# Side-chain changes in an antibody Fv against a DUF982 protein

A methionine on a helix of the target, a DUF982 domain-containing protein from Phyllobacterium zundukense, sits where loops from both chains of the starting antibody Fv converge. All structures and binding effects described here come from computational prediction, not laboratory measurement.

Target sequence: MRNRPFPYVTIMTERVGRMHNVSSVEEAAEWLVMYWPRKHGEKLEAARRACLDCLEGTVTCTAARDAFIDAAKEADIYIRQQKV

Starting Fv: VH: EVQLLESGGGVVQPGGSLRLSCAASGFTFSDKLMNWVRQAPGRGLEWVSAIIEIFRLIYYADSVKGRFTISRDNSKNTLYLQMNSLRAEDTAVYYCAKAEEDVEVDYPGPLIDYWGQGTLVTVSS VL: DIVMTQSPLSLPVTPGEPASISCRSSQSLLNWEGDNLLDWYLQKPGQSPQLLIYLASNRFSGVPDRFSGSGSGTDFTLKISRVEAEDVGVYYCMQRLRLPWTFGQGTRLEIK

Predicted starting complex, target first:
């Protein structure tokens, strides 16, 4: 199992009042593909691409994390991120 | 036209192995969540396994985890299921199923929209 | 795992009459946008399953308008307004909110 960790990003889940900390590129990819609330969005497309590129080793985990944060904000499920 | 054609079913003794194939056509294969779903004779449907390889996402039902391996060959548009340590309760028709997860499709989560014809696996002594 | 329970399991119907199939989930199938992640499939005799209804109430392409889905959260209903001979088969509900995706036991619709 390859693991590309990053400082966590907290998002809302489909269960009311529930939150989840996403802390790796693999986990972010899972959410973006399997559990994302909307299938349309410029930031969603960019985040899927960044996660794919990171899994292939052509961008950093930080770049994938930043794209994931933007997608979560676009989908209105972003809550917070781990500081520094 | 979406087509899914399963093959590789047959009769095997308990503890044996089989490899199922699903030839896909009529859609962009590489970025779809592909599934195996089985149906024991006279019984309902049970989801078995799914893969979307470009994101390294692979899933198994607990009943088959450690014994079955899902894979795909995007150059041949073919999905595989390697089944090892087969048991009598694995006897079923095995269906290949396509789930749509494309950004251009406006519904949440992957939706199984097309199924193959199925291939029969019989595990008996 | 989310358990899906259908009723009735066997449904004999006179042609031209309505039919109603119930599906209940052990947990809410709503996501945060209010979509119910529940789909309905029909398996006709000797055939593979085919998609009828997605997201509880949307007919898939080519599905006749005599089929309708309703319900929310944990309770869902598939209705056929006037049953035709070609509607014979086993109807399954399936949840796709969480893996493993799970199916109801199936409802066998038969013409009597």
């Amino acid at each position: 199992m390859r693991n590309r960790p990053f400082p966590y990003v907290t998002i809302m889940t489909e269960r009311v009042g529930r939150m989840h900390n996403v802390s790796s590129v693999e986990e972010a990819a899972e959410w973006l593909v399997m559990y994302w609330p909307r299938k349309h969005g410029e930031k969603l497309e960019a985040a899927r691409r960044a996660c794919l590129d990171c899994l292939e080793g052509t961008v950093t985990c930080t770049a994938a994390r930043d794209a994931f944060i933007d997608a979560a904000k676009e989908a209105d499920i972003y809550i917070r991120q781990q500081k520094v | 036209e979406v087509q899914l054609l399963e093959s590789g079913g047959g009769v095997v003794q308990p503890g044996g192995s089989l490899r199922l194939s699903c030839a896909a056509s009529g859609f962009t294969f590489s970025d779809k969540l592909m599934n195996w779903v089985r149906q024991a004779p006279g019984r309902g449907l049970e989801w078995v396994s799914a893969i979307i390889e470009i994101f390294r996402l692979i899933y198994y039902a607990d009943s088959v985890k450690g014994r079955f391996t899902i894979s795909r060959d995007n150059s041949k548009n073919t999905l595989y299921l390697q089944m090892n340590s087969l048991r009598a309760e694995d006897t079923a028709v095995y269906y290949c199923a396509k789930a749509e997860e494309d950004v251009e499709v406006d519904y949440p989560g992957p939706l199984i929209d097309y199924w193959g014809q199925g291939t029969l696996v019989t595990v008996s002594s | 795992d989310i358990v899906m329970t259908q009723s009735p399991l066997s449904l004999p119907v006179t042609p031209g009459e309505p039919a109603s199939i119930s599906c209940r989930s052990s947990q809410s199938l709503l996501n945060w946008e209010g979509d119910n992640l529940l789909d309905w499939y029909l398996q006709k005799p000797g055939q593979s399953p085919q998609l009828l209804i997605y997201l509880a109430s949307n007919r898939f392409s080519g599905v006749p308008d005599r089929f309708s889905g309703s319900g929310s959260g944990t309770d869902f209903t598939l209705k056929i307004s006037r049953v035709e001979a070609e509607d014979v088969g086993v109807y399954y509900c399936m949840q796709r909110l969480r893996l493993p995706w799970t199916f109801g036991q199936g409802t066998r619709l038969e013409i009597k």

Residues are numbered sequentially along each chain, not by an antibody scheme. Binder residues are marked heavy-chain or light-chain. Each design is made from, and compared with, the incumbent, the best design so far.

(1) Light-chain Arg98→Lys alters a CDR-L3 residue that forms a salt bridge with target Glu14. After this change, predicted affinity is about the same. Lysine keeps the charge but only grazes Glu14, suggesting that the bridge contributes little. The starting Fv remains the incumbent.

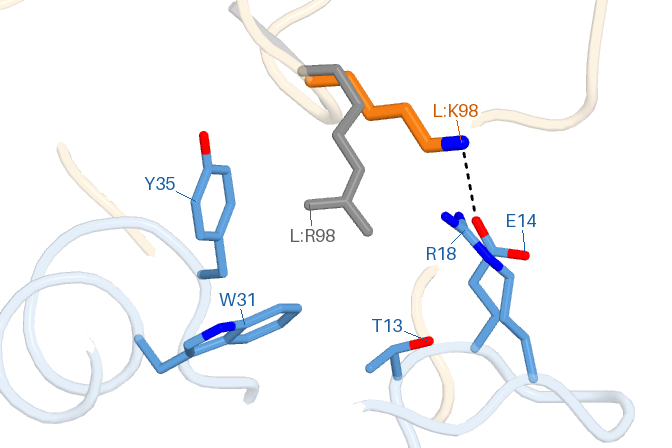
Light-chain Arg98→Lys near target Glu14 and Tyr35, with the old side chain gray, the new one orange and target residues blue. Only one of the repeated predictions is pictured each time, with dashes for its possible hydrogen bonds; the text goes by what most predictions agree on, which may be fewer bonds.

(2) Heavy-chain Ile54→Leu + Leu57→Phe alters CDR-H2, where the isoleucine rests on target Leu52 and the leucine on target Glu30 and Val33. With both applied, modelled binding is greatly reduced, and the pair is dropped. No reliable pose emerges, so contacts cannot explain the loss, and neither change can be blamed alone.

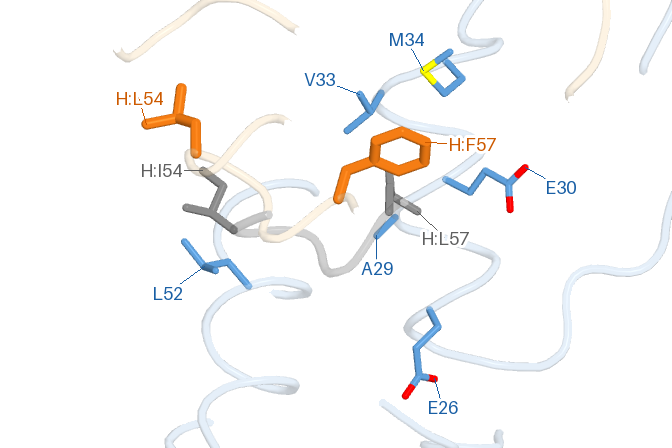
Heavy-chain Ile54→Leu + Leu57→Phe with target Glu30, Val33 and Leu52.

(3) Light-chain Glu33→Ser replaces a CDR-L1 residue that lies against target Pro37 and forms a salt bridge with target Arg38. The variant shows better predicted binding and becomes the incumbent. Serine stays against Pro37 and hydrogen-bonds to its backbone. A short polar group anchored to the main chain may suit this loop better than a flexible charge pair.

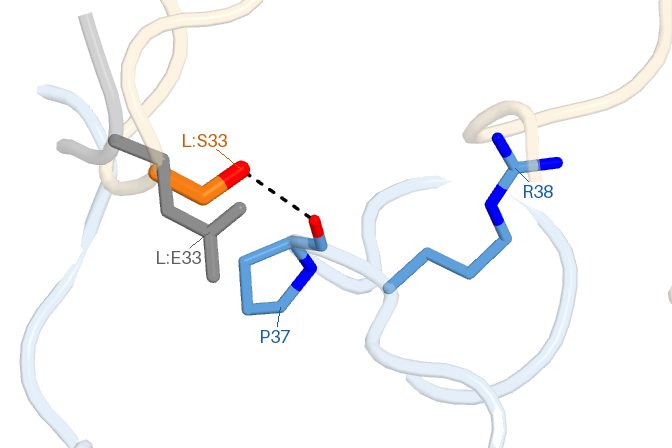
Light-chain Glu33→Ser with target Pro37 and Arg38.

(4) Heavy-chain Phe55→Arg replaces a CDR-H2 ring that sits against target Val33, Arg48 and Leu52. Computed binding after the change is weaker, and the incumbent stands. The pose shifts, arginine pairs with target Glu56 instead, and heavy-chain Leu57 leaves target Glu30 and Val33. The new salt bridge apparently cannot repay the lost nonpolar packing.

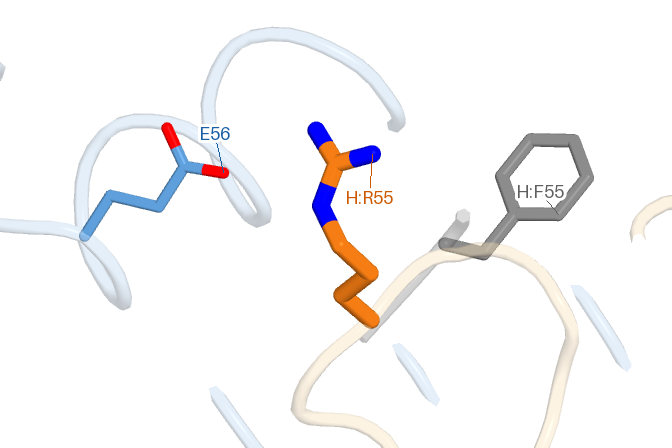
Heavy-chain Phe55→Arg with target Glu56, the earlier binder overlaid on the new pose.

(5) Heavy-chain Tyr59→Arg removes a CDR-H2 tyrosine that hydrogen-bonds to target Glu30 and lies against both it and target Met34. The change is predicted to be strongly detrimental and is discarded. Arginine forms a salt bridge with Glu30 but misses Met34, so complementary charge seems a poor substitute for a ring covering the methionine.

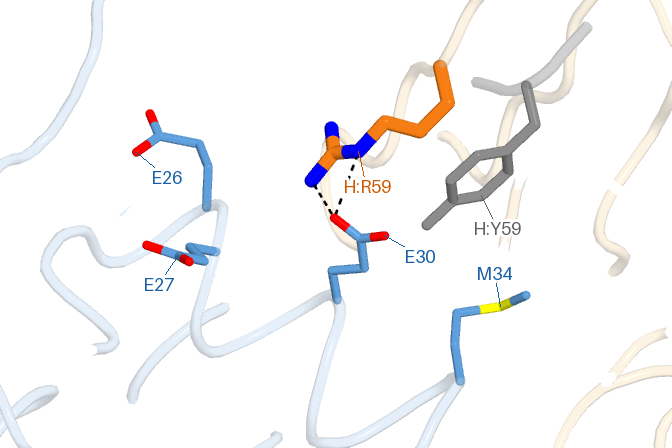
Heavy-chain Tyr59→Arg with target Glu26, Glu27, Glu30 and Met34.

(6) Heavy-chain Leu57→His changes the side chain touching target Glu30 and Val33. Afterward, predicted affinity is far lower, and leucine stays. In a shifted pose, histidine meets target Ala29 and Val33, heavy-chain Tyr59 loses its hydrogen bond, and heavy-chain Ile54 leaves target Leu52. A polar ring probably fits this helix poorly and unsettles its neighbors.

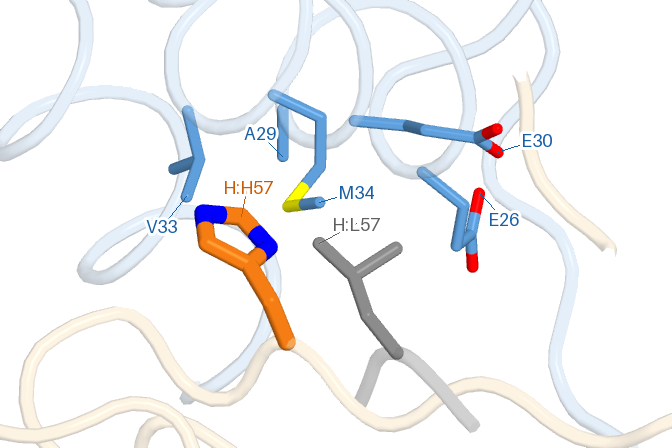
Heavy-chain Leu57→His with target Ala29, Glu30 and Val33.

(7) Heavy-chain Phe55→Val puts a small branched side chain in place of the ring on target Val33, Arg48 and Leu52. With it applied, binding is expected to be sharply reduced, and the change is dropped. The pose is too uncertain to interpret, although valine may simply be too short to span this patch.

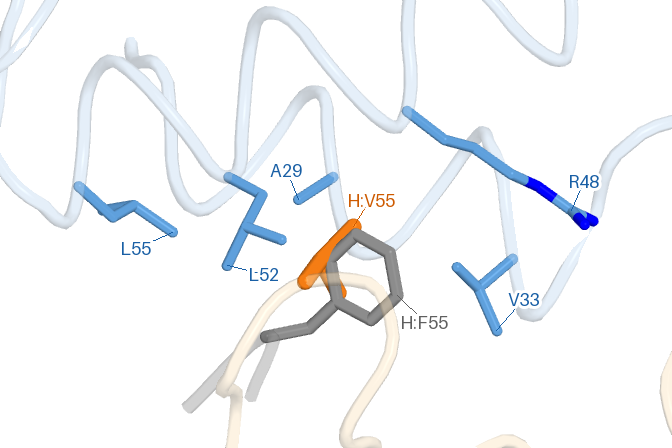
Heavy-chain Phe55→Val with target Val33, Arg48 and Leu52.

(8) Heavy-chain Phe55→Tyr + Pro108→Val alters that same ring and a CDR-H3 proline resting on target Arg38. The variant shows better modelled binding, and both changes join the incumbent. Tyrosine keeps target Val33, Arg48 and Leu52 and also reaches Ala29, while valine still meets Arg38. The wider reach is a plausible cause, but neither change is tested alone.

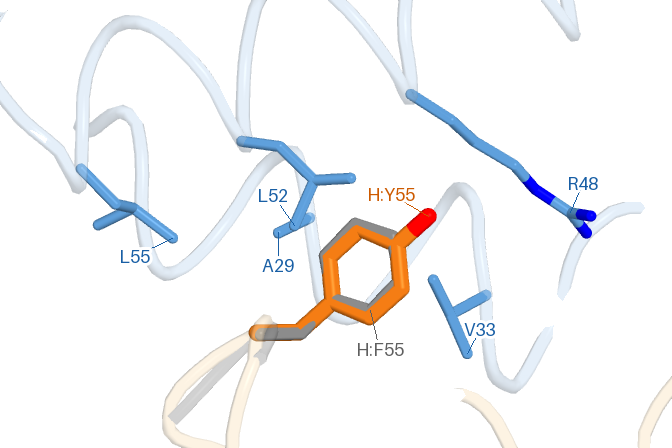
Heavy-chain Phe55→Tyr with target Ala29, Val33, Arg48 and Leu52.

(9) Heavy-chain Tyr59→Asn shortens the side chain spanning target Glu30 and Met34. Predicted binding after the change is much weaker, so tyrosine is retained. Asparagine scarcely reaches Glu30 and misses Met34. Its amide can donate a hydrogen bond, but apparently sits too far away to do so here.

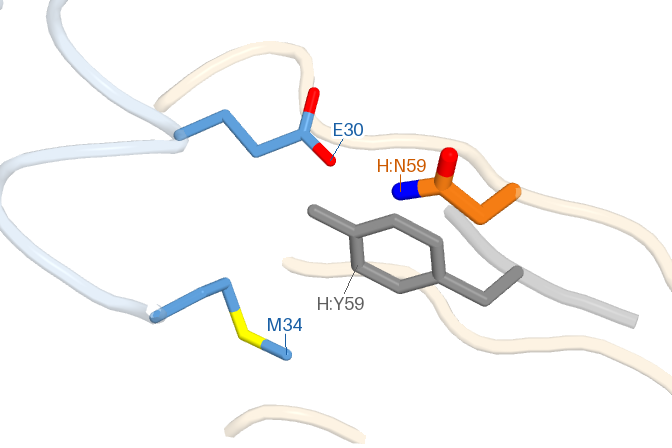
Heavy-chain Tyr59→Asn with target Glu30 and Met34.

(10) Heavy-chain Tyr59→Ile offers target Glu30 and Met34 an aliphatic group instead of the phenol. Applied to the incumbent, it is predicted to be highly detrimental and is not kept. Isoleucine only brushes Glu30, with neither the hydrogen bond nor the Met34 contact. Hydrophobicity without tyrosine's length and hydroxyl seems insufficient.

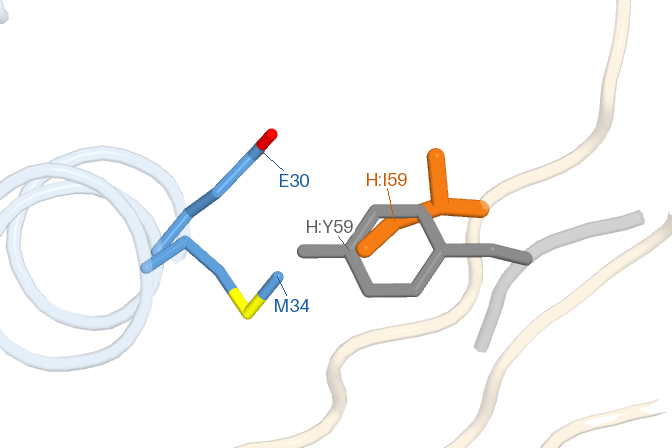
Heavy-chain Tyr59→Ile with target Glu30 and Met34.

(11) Light-chain Trp32→Ile replaces a CDR-L1 ring that, in the incumbent, contacts target Met12, Pro37 and Ile77. After this change, computed affinity is higher, giving a new incumbent. Isoleucine keeps those partners and adds target Thr13 and Glu14, while heavy-chain Val103 now meets target Glu45. The smaller nonpolar group may let the Fv settle more closely.

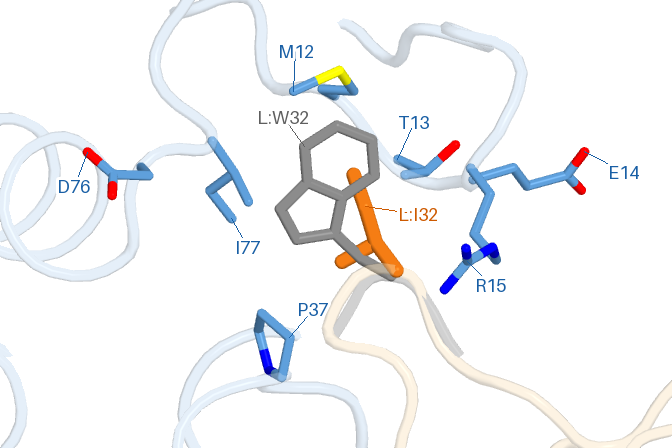
Light-chain Trp32→Ile with target Met12, Thr13, Glu14, Pro37 and Ile77.

(12) Heavy-chain Tyr55→His exchanges the ring lying on target Ala29, Val33, Arg48 and Leu52. With it applied, predicted binding is greatly reduced, and tyrosine stays. Histidine finds no stable partner, and heavy-chain Tyr59 loses its hydrogen bond to target Glu30. A smaller, more polar ring probably cannot hold this largely nonpolar patch.

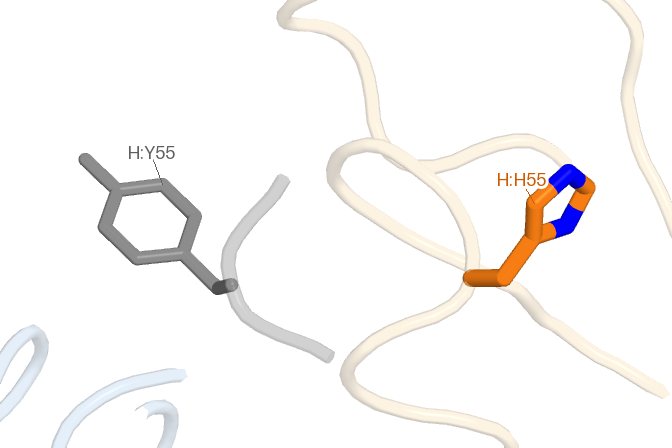
Heavy-chain Tyr55→His, the earlier binder overlaid on the new pose.

(13) Heavy-chain Leu57→Tyr + light-chain Leu30→Trp enlarges two leucines, the first on target Glu30 and Val33, the second, in CDR-L1, just grazing target Arg15. The variant shows far poorer modelled binding and is set aside. Tryptophan rests on Arg15, and tyrosine trades Val33 for target Met34, while heavy-chain Ile54 and Tyr55 both leave target Leu52. Crowding in CDR-H2 is plausible, though the two effects cannot be separated.

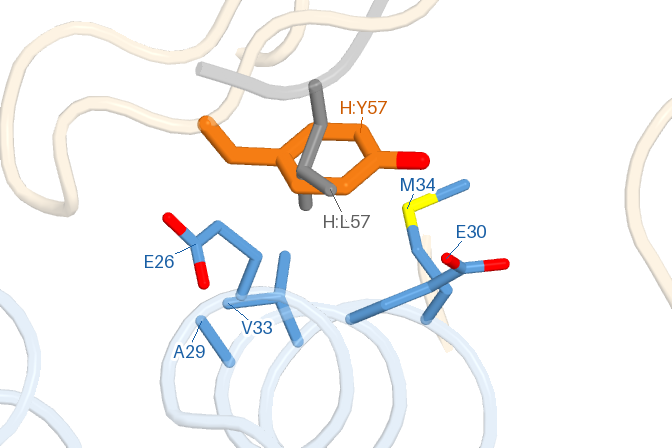
Heavy-chain Leu57→Tyr with target Glu30, Val33 and Met34.

(14) Heavy-chain Val108→Ile extends a residue that, in the present incumbent, only skims target Trp36, Pro37 and Lys39. Expected binding after the change is about the same, so valine remains. Isoleucine leans on target Arg38, whose flexible side chain probably offers little reward for extra packing.

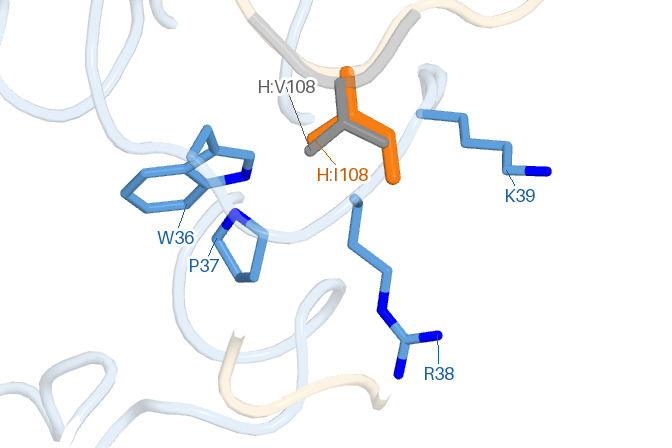
Heavy-chain Val108→Ile with target Trp36, Pro37, Arg38 and Lys39.

(15) Light-chain Gly34→Trp adds a large ring at a CDR-L1 position in marginal contact with target Arg15. The change is predicted to be roughly neutral and is not adopted. Tryptophan lies against Arg15, and heavy-chain Asp106 and light-chain Ser33 gain contact with target Arg38. These contacts may be too exposed to matter.

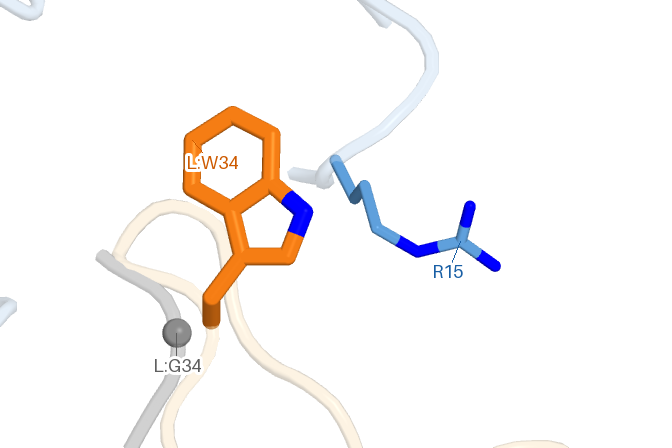
Light-chain Gly34→Trp with target Arg15.

The best design overall is design 11, carrying heavy-chain Phe55→Tyr + Pro108→Val and light-chain Trp32→Ile + Glu33→Ser. It is predicted to bind far better than the starting Fv, and its interface is modelled with confidence.

Final Fv: VH: EVQLLESGGGVVQPGGSLRLSCAASGFTFSDKLMNWVRQAPGRGLEWVSAIIEIYRLIYYADSVKGRFTISRDNSKNTLYLQMNSLRAEDTAVYYCAKAEEDVEVDYVGPLIDYWGQGTLVTVSS VL: DIVMTQSPLSLPVTPGEPASISCRSSQSLLNISGDNLLDWYLQKPGQSPQLLIYLASNRFSGVPDRFSGSGSGTDFTLKISRVEAEDVGVYYCMQRLRLPWTFGQGTRLEIK

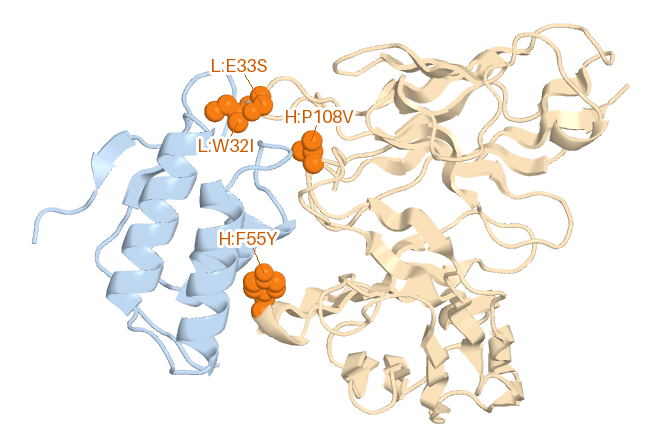
The final complex, with the target pale blue, the binder pale orange and side chains that differ from the start as orange spheres.

The predictions favor a binder whose CDR-H2 fits closely against the target's helices. Heavy-chain position 55 needs a large aromatic ring, phenylalanine or tyrosine, over target Val33, Arg48 and Leu52. Heavy-chain position 59 favors tyrosine, which both hydrogen-bonds to target Glu30 and covers Met34, the methionine also contacted by heavy-chain Leu33 and Pro110 and light-chain Leu99. Between them, heavy-chain position 57 does best as leucine: every design with a ring there fares far worse, although only histidine is tested alone.

On the neighboring target loops, the predictions favor a compact nonpolar residue at light-chain position 32 and a small hydrogen-bonding one at light-chain position 33, facing the backbone of target Pro37. They argue against shrinking the CDR-H2 rings or trading them for salt bridges, and show no clear gain from added bulk against target Arg15 or Arg38.